# Side-chain changes in a nanobody against LuxU

The target was the phosphorelay protein LuxU from Vibrio.

Target sequence: MELINKNKIAHLAQEIGEENVPILLDIFLSELSAYTQKLADQNLPDKIEYLKDISHALKSSAASFGADKLCAKAVDIDSKGKANCIFDEAEEVAAMRALIEETHRCYCHLMD

Starting nanobody, numbered sequentially along the chain: EVQLVESGGGLVQAGGSLRLSCVASGIIDGLHFMAWYRQPPGNERDWVATITRVLTAYADSVKGRFTVSRDNAKNTLYLQMNSLEPEDTATYYCWDLARKIWGQGTLVTVSS

Predicted structure:
């Protein structure tokens, strides 16, 4: 499973035009940064609920931008949430933060 | 099957305002990453604004004049357009990233 699937980026380019892909990707990366900042916030009252919430949104957005590893993680968390699985908050938050940061970094290099 | 239907276009004088709506028909699980595009007469489709789960972003040409918003209870995306200029004349389209679908468009004409 790839961190970044370039074929999905190429498909997006066909839908909206090549010149618009960097615009939407920048917005997606800003959204990812907001998620990691929120997950790192010691004052966030329910990190597991936030994690479930963003994972639901990430299933479609990460898929559309070709972030296949992030998409798979989001699908896993969303499925476990719907099945009422018990989460290890520290482990799950750390894992998602690390994956988002890795994904963000990879897109930044790709855009260089 | 999900369809996007724009409405609210029309003829307006420069300096005026319009509010566009984009209603998603069908059963959907939220409008998490949506965009407005516009196509001026005889030109290509240009990005206008994006709304995601956590942020909004705007093209430089519309910043401060246009506001994108969402009402999830109505599955509706809005574009409030103020201080309209003749250069804003275009067909306006909404676009759903997750489903990769376009609306049919609504024509906005700004007269000088």
């Amino acid at each position: 499973m790839e961190l970044i699937n370039k074929n999905k980026i190429a498909h997006l380019a066909q839908e909206i035009g090549e010149e618009n892909v960097p615009i939407l990707l920048d917005i997606f990366l800003s959204e990812l940064s907001a998620y990691t900042q929120k997950l790192a916030d010691q004052n966030l009252p329910d990190k597991i609920e936030y994690l479930k919430d963003i994972s639901h949104a990430l299933k479609s957005s990460a898929a559309s931008f070709g972030a296949d590893k992030l998409c798979a993680k989001a699908v896993d968390i969303d499925s476990k949430g719907k099945a009422n699985c018990i989460f290890d908050e520290a482990e799950e938050v750390a894992a998602m933060r690390a994956l988002i940061e890795e994904t963000h970094r990879c897109y930044c290099h790709l855009m260089d | 099957e999900v369809q996007l239907v724009e409405s609210g276009g029309g003829l307006v004088q420069a300096g005026g305002s319009l509010r566009l709506s984009c209603v998603a028909s069908g059963i959907i699980d939220g409008l998490h990453f949506m965009a407005w595009y516009r196509q001026p007469p005889g030109n290509e489709r240009d990005w206008v604004a994006t709304i995601t789960r956590v942020l909004t972003a705007y093209a430089d040409s519309v910043k401060g004049r246009f506001t994108v918003s969402r009402d999830n209870a109505k599955n509706t995306l809005y574009l409030q357009m103020n201080s309209l200029e003749p250069e804003d004349t275009a067909t306006y389209y909404c676009w759903d990233l997750a489903r990769k679908i376009w609306g049919q468009g609504t024509l906005v004409t700004v007269s000088s």

All structures and effects on binding described here were computed, and none was tested by experiment.

Design 1. For binding to the target, phenylalanine in place of Leu97 in CDR3 was predicted to be very harmful. The leucine had rested against the target's Ser61, Ser64 and Phe65. The ring reached instead toward target Leu12 and Leu24, while the binder's Trp95 lost Leu12 and its Phe33 lost Ile27. The larger side chain seemed to crowd its neighbors.

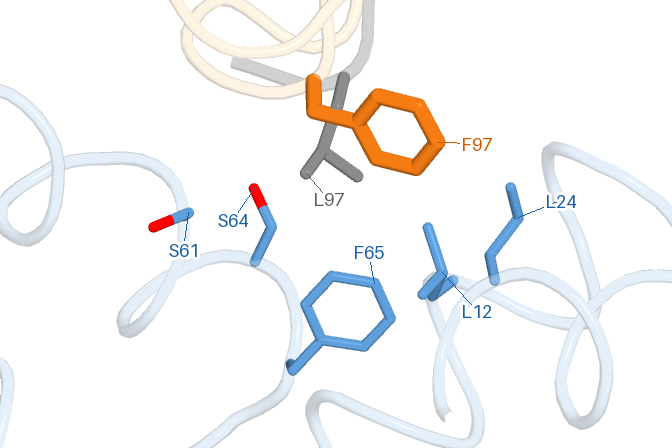
Phenylalanine (orange) in place of Leu97 (gray), with target Leu12, Leu24, Ser61, Ser64 and Phe65 (blue). Only one of the repeated predictions is pictured each time, with dashes for its possible hydrogen bonds; the text goes by what most predictions agree on, which may be fewer bonds.

Design 2. Relative to the running best, leucine in place of Phe33 in CDR1 was expected to bind far worse. Phenylalanine had covered a hydrophobic patch formed by target Ile27, Phe28 and Phe65, whereas leucine met only Ser61. The binder's Asp29 also lost its hydrogen bond to target His56. Leucine was probably too small to span the patch.

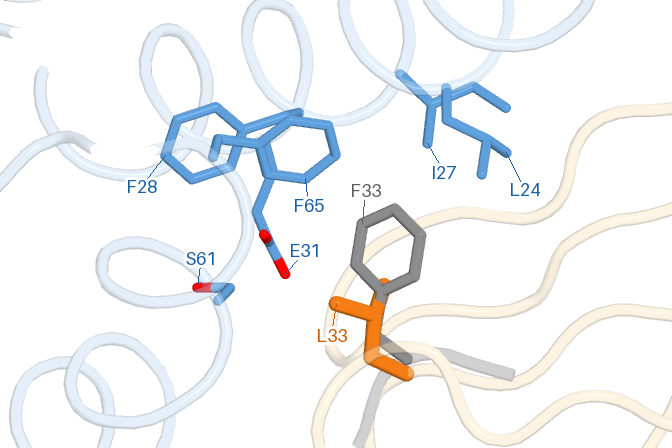
Leucine in place of Phe33, with target Ile27, Phe28, Ser61 and Phe65.

Design 3. The effect of valine in place of Phe33, with isoleucine for Thr52 and tyrosine for Arg53 in CDR2, was a large predicted reduction in binding. No reliable complex emerged. The changes removed the ring from the hydrophobic patch, a hydroxyl that bonded to target Glu31, and the charge that paired with target Asp53. Any of these could have mattered.

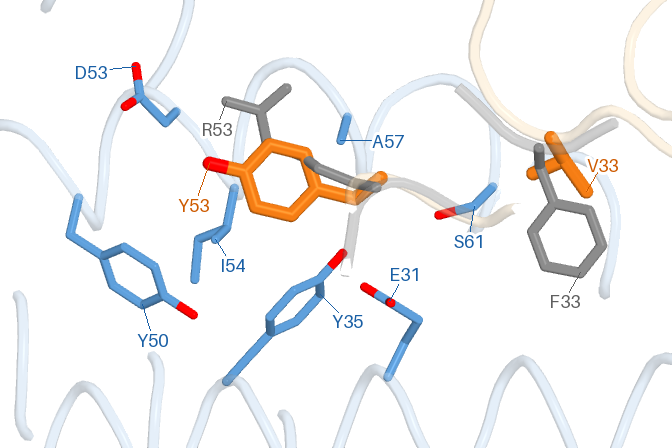
Tyrosine in place of Arg53 and valine in place of Phe33, with target Glu31, Tyr35, Asp53 and Ser61.

Design 4. Tyrosine in place of Phe33 was predicted to be very harmful to binding. The nanobody's position on the target became uncertain, so no contacts could be read. Tyrosine adds only a hydroxyl, which suggested that the patch had no room or no bonding partner for a polar group at the ring's tip.

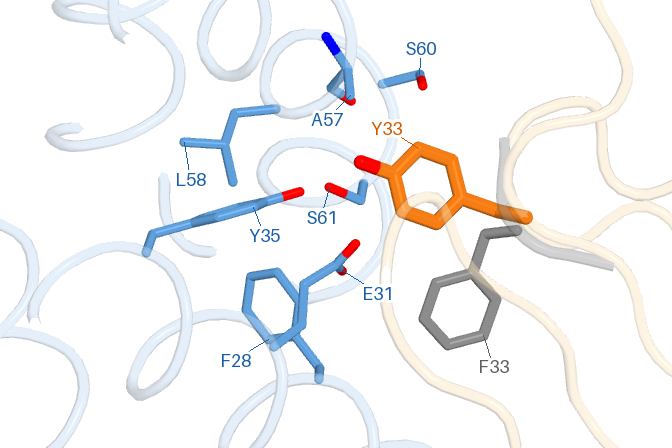
Tyrosine in place of Phe33, laid onto the earlier design's pose, with target Phe28, Glu31, Tyr35 and Ser61.

Design 5. Relative to the running best, tryptophan in place of Phe33, phenylalanine in place of Arg53 and arginine in place of Leu55 in CDR2 were together expected to bind worse. Tryptophan kept the hydrophobic contacts. Phe53 gave up the salt bridge to target Asp53 but lay against Tyr35, Ile54 and Ala57, and Arg55 bonded to target Ser30 while leaving Glu31. These exchanges did not clearly explain the decline.

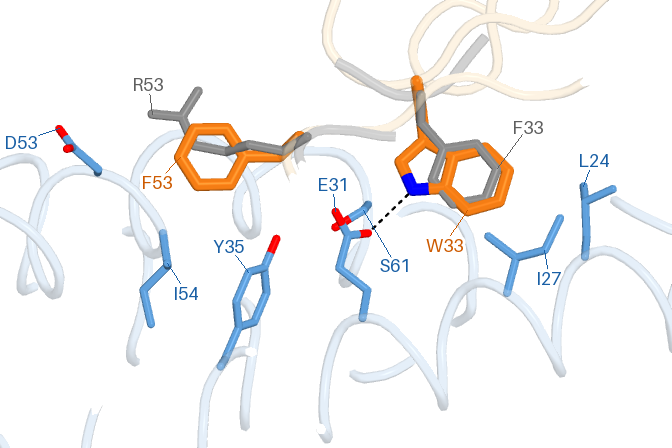
Tryptophan in place of Phe33 and phenylalanine in place of Arg53, with target Ile27, Glu31, Tyr35 and Asp53.

Design 6. The effect of tryptophan in place of Phe33 alone was a predicted improvement in binding. The indole lay against target Leu24, Ile27 and Phe65 and hydrogen-bonded to Glu31. It plausibly suited the site by offering a broad nonpolar face with a donor on its side. The decline in design 5 therefore pointed to Phe53, Arg55 or their combination. Trp33 was carried forward in the new running best.

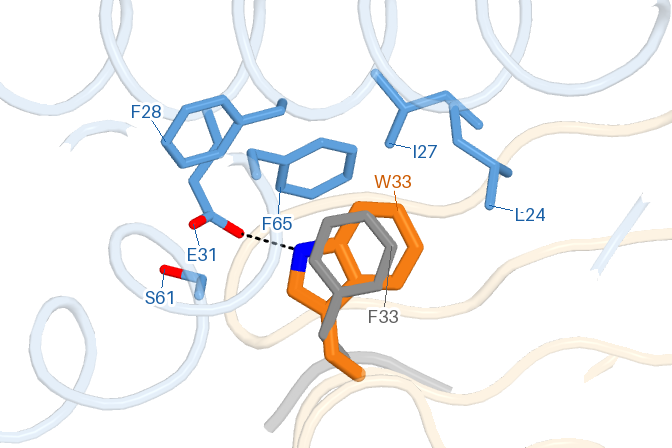
Tryptophan in place of Phe33, with target Leu24, Ile27, Glu31 and Phe65.

Design 7. For binding to the target, isoleucine in place of Trp95 in CDR3 was predicted to be very harmful. Tryptophan had stretched across target Leu12, Glu15, Ile16 and Leu24, but isoleucine only grazed Glu15 and Ile16. The binder's Trp33 also lost Leu24 and its bond to Glu31. The large ring apparently both covered this surface and supported nearby contacts.

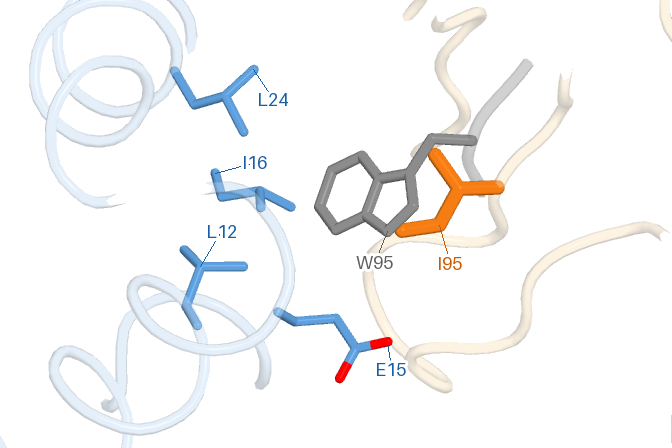
Isoleucine in place of Trp95, with target Leu12, Glu15, Ile16 and Leu24.

Design 8. Compared with the running best, histidine in place of both Asp29 in CDR1 and Thr52, with phenylalanine in place of Leu55, was expected to bind far worse. The complex could not be modeled with confidence. Asp29 and Thr52 had hydrogen-bonded to target His56 and Glu31, and Leu55 had touched Ser30. The rings may have been too bulky, though none was tested alone.

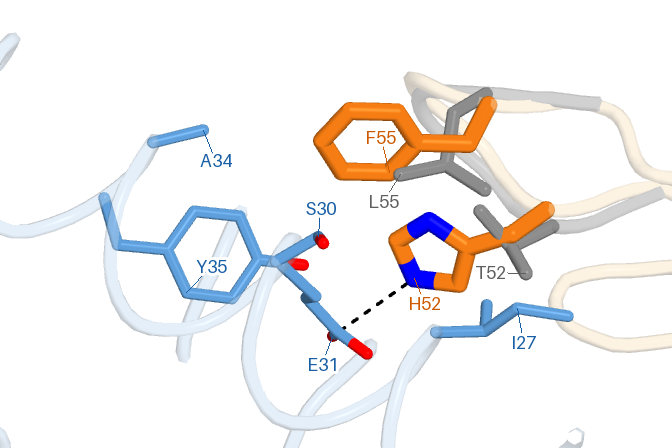
Phenylalanine in place of Leu55 and histidine in place of Thr52, with target Ile27, Ser30 and Glu31.

Design 9. The predicted effect on binding of isoleucine in place of Val54 and glutamine in place of Thr56 in CDR2, with arginine for Lys100 in CDR3, was neutral. Ile54 met target Glu31 and Tyr35 as valine had, and position 56 still made no lasting contact. Arg100 formed a salt bridge with target Glu15, but the binder's Trp102 lost its bond to that residue, perhaps canceling the gain. None of the changes was kept.

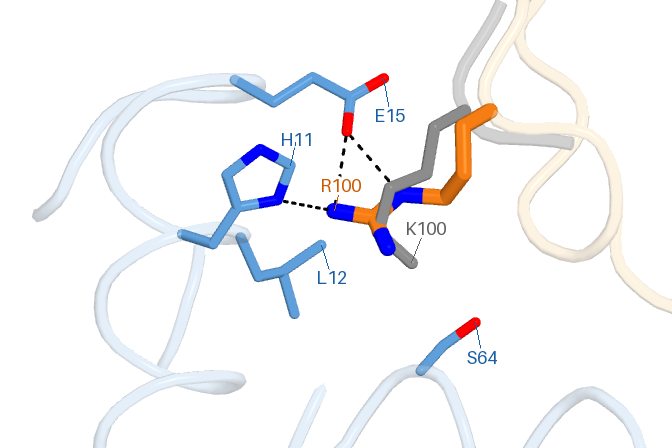
Arginine in place of Lys100, with target His11, Leu12 and Glu15.

Design 10. Glycine in place of Asp29, isoleucine in place of Leu97 and histidine in place of Lys100 were together predicted to be very harmful to binding. Glycine forfeited the hydrogen bond to target His56. Ile97 stayed near target Phe65 and reached Leu12, while His100 bonded to Glu15 but left His11. The lost His56 bond was one possible cause.

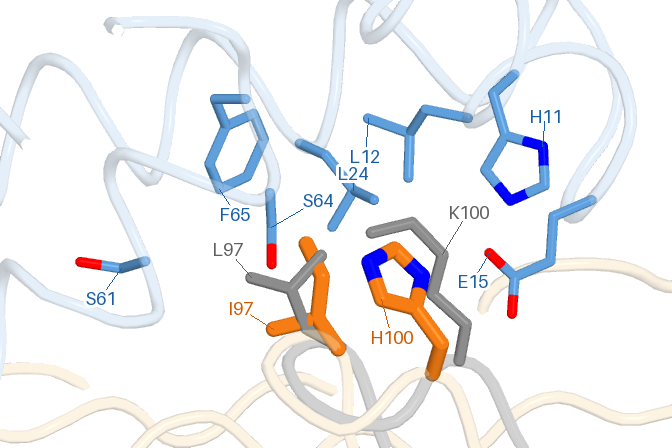
Isoleucine in place of Leu97 and histidine in place of Lys100, with target His11, Leu12, Glu15 and Phe65.

Design 11. Relative to the running best, tyrosine in place of Asp29 with asparagine in place of Leu97 was expected to bind worse. The bond to target His56 again disappeared. Asparagine merely brushed Ser64 and Phe65, where leucine had been seated, and the binder's Trp95 lost target Leu12 and Leu24. A polar amide probably suited this greasy region poorly.

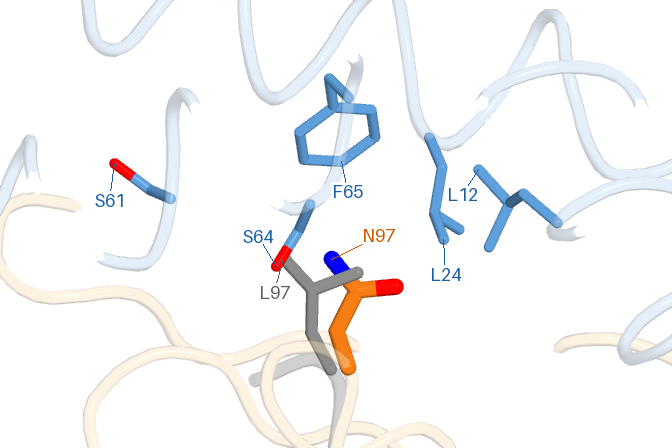
Asparagine in place of Leu97, with target Leu12, Leu24, Ser64 and Phe65.

Design 12. The effect of glycine in place of Thr50 in CDR2, tryptophan in place of Arg53 and isoleucine in place of Val54 was a predicted reduction in binding. Glycine lost the contact with target Ile27. Trp53 exchanged the salt bridge for a broad contact with target Tyr35, Asp53, Ile54 and Ala57. Since isoleucine at binder position 54 had appeared in a neutral design, the other two changes were likelier causes.

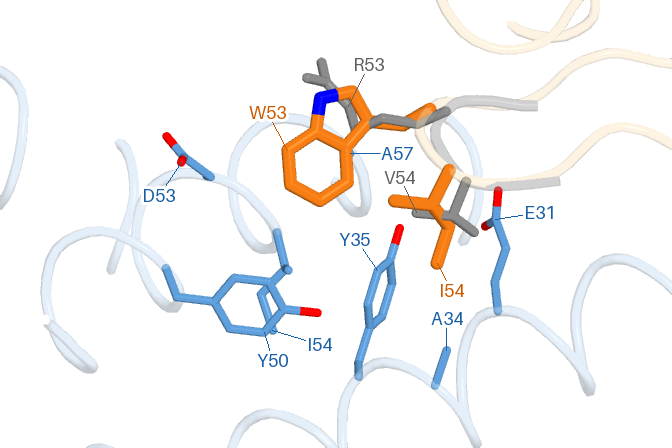
Tryptophan in place of Arg53 and isoleucine in place of Val54, with target Glu31, Tyr35, Asp53 and Ala57.

Design 13. For binding to the target, isoleucine in place of Leu97 alone was predicted to be harmful. It still touched target Ser64 and Phe65 and added a backbone hydrogen bond to Ser64, so the contacts did not explain the loss. Branching nearer the backbone may have fitted less well. The steeper fall in design 10 suggested a further cost from Gly29 or His100.

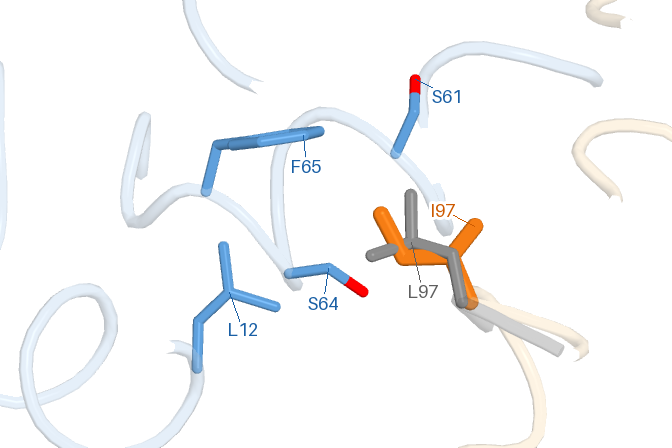
Isoleucine in place of Leu97, with target Leu12, Ser61, Ser64 and Phe65.

Design 14. Relative to the running best, alanine in place of Val54 with tyrosine in place of Lys100 was expected to bind better. Alanine preserved the contacts with target Glu31 and Tyr35. Tyrosine kept lysine's partners, His11 and Glu15, extended to Leu12 and Ser64, and hydrogen-bonded to the Ser64 backbone. That wider reach was a plausible source of the gain, although neither change was isolated. Both entered the running best.

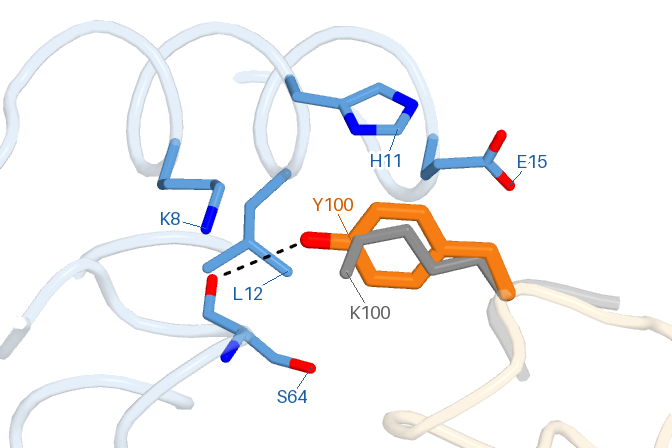
Tyrosine in place of Lys100, with target His11, Leu12, Glu15 and Ser64.

Design 15. The effect of leucine in place of Thr50, with threonine for Ala98 and valine for Tyr100 in CDR3, was a large predicted reduction in binding. Leu50 still met target Ile27, and Thr98 settled against Ser60. Of tyrosine's partners, valine retained only Glu15, and the binder's framework residues Tyr37 and Arg45 lost target Asn20. Shortening position 100 was the most visible cost, though not a proven cause.

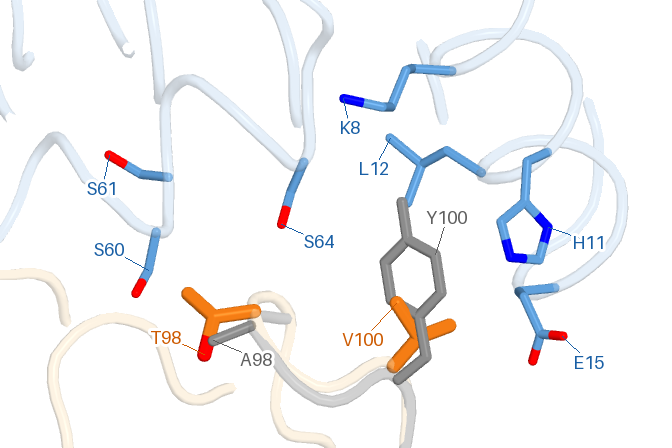
Valine in place of Tyr100 and threonine in place of Ala98, with target His11, Leu12, Glu15, Ser60 and Ser64.

Design 16. Aspartate in place of His32 in CDR1, phenylalanine in place of Arg53 and arginine in place of Tyr100 were together predicted to be inconsequential for binding. Asp32 touched target Ala57 as histidine had. Phe53 covered much the same surface as arginine without the salt bridge to target Asp53, while Arg100 gained one to Glu15 but left His11 and Ser64. Gains and losses may have balanced, and the running best stood.

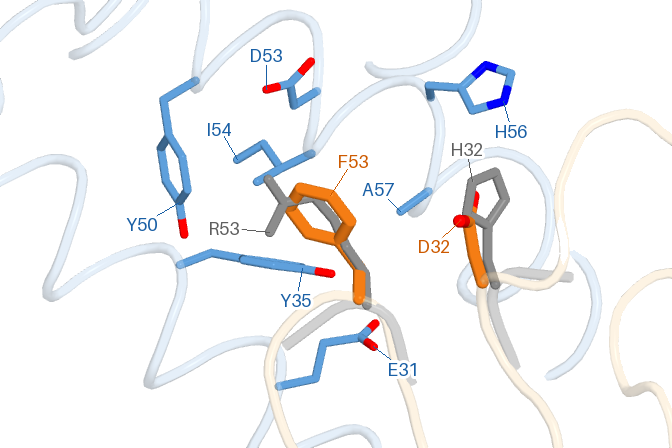
Phenylalanine in place of Arg53 and aspartate in place of His32, with target Tyr35, Asp53, Ile54 and Ala57.

Design 17. Compared with the running best, serine in place of both Leu31 in CDR1 and Thr52, with phenylalanine in place of Arg53, was expected to bind better. Ser31 reached target His56 and Ala57, where leucine had made no lasting contact, and Ser52 kept the bond to Glu31. Phe53 lay across target Tyr35, Asp53, Ile54 and Ala57, and the binder's Trp33 gained Leu24, Glu31 and Ser61. The smaller serines may have allowed a closer fit. All three changes were carried forward.

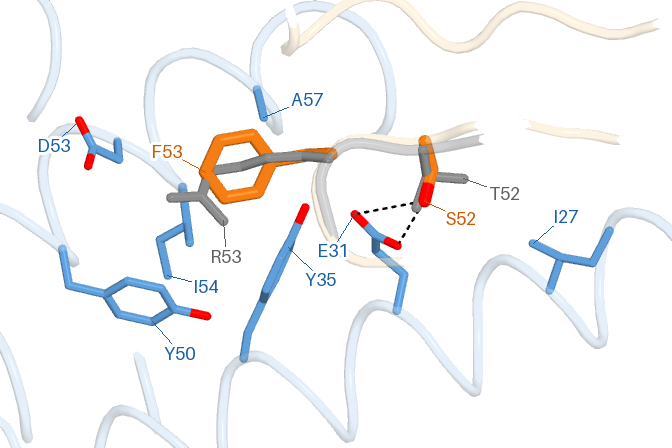
Phenylalanine in place of Arg53 and serine in place of Thr52, with target Glu31, Tyr35, Asp53, Ile54 and Ala57.

Design 18. The effect of aspartate in place of Phe53 with proline in place of Leu97 was a large predicted reduction in binding. No dependable binding arrangement was found. Aspartate would put a negative charge near the target's Glu31 and Asp53, and proline would restrict CDR3 while removing leucine's side chain from target Phe65. Either could have been responsible.

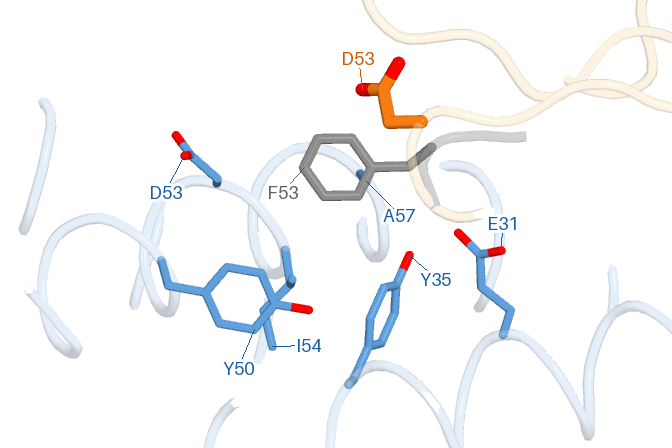
Aspartate in place of Phe53, laid onto the earlier design's pose, with target Glu31, Tyr35 and Asp53.

Design 17 was the best overall, with a confidently modeled interface and far better predicted binding than the start. It carried Ser31, Trp33, Ser52, Phe53, Ala54 and Tyr100.

Final sequence: EVQLVESGGGLVQAGGSLRLSCVASGIIDGSHWMAWYRQPPGNERDWVATISFALTAYADSVKGRFTVSRDNAKNTLYLQMNSLEPEDTATYYCWDLARYIWGQGTLVTVSS

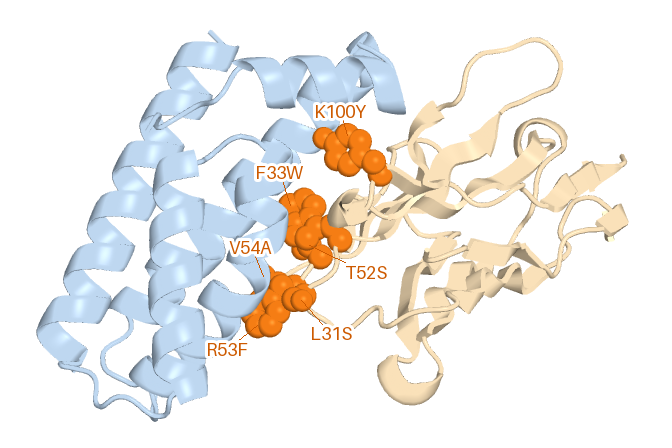
The final complex, with the target pale blue, the binder pale orange and side chains that differ from the start as orange spheres.

The predictions favored a binder that covered LuxU's hydrophobic helical surface with well-fitted side chains, and single changes gave the firmest evidence. Binder position 33 did best with tryptophan over target Leu24, Ile27, Phe28 and Phe65, and poorly with leucine or tyrosine. Position 95 favored tryptophan over isoleucine against target Leu12, Ile16 and Leu24. Position 97 favored leucine beside target Ser64 and Phe65, where both phenylalanine and isoleucine fell short.

Combined changes supported more tentative advice. The predictions favored aspartate at binder position 29 for target His56, serine at 31, and a small hydroxyl side chain at 52 for target Glu31. Position 53 accepted arginine or, in the right company, phenylalanine, so its salt bridge appeared dispensable. Alanine sufficed at 54, and tyrosine at 100 spanned target His11, Leu12 and Glu15. The changes to avoid were those that shrank the aromatic anchors, altered Leu97, removed the hydrogen bonds at 29 and 52, or possibly brought negative charge toward the target's Glu31 and Asp53.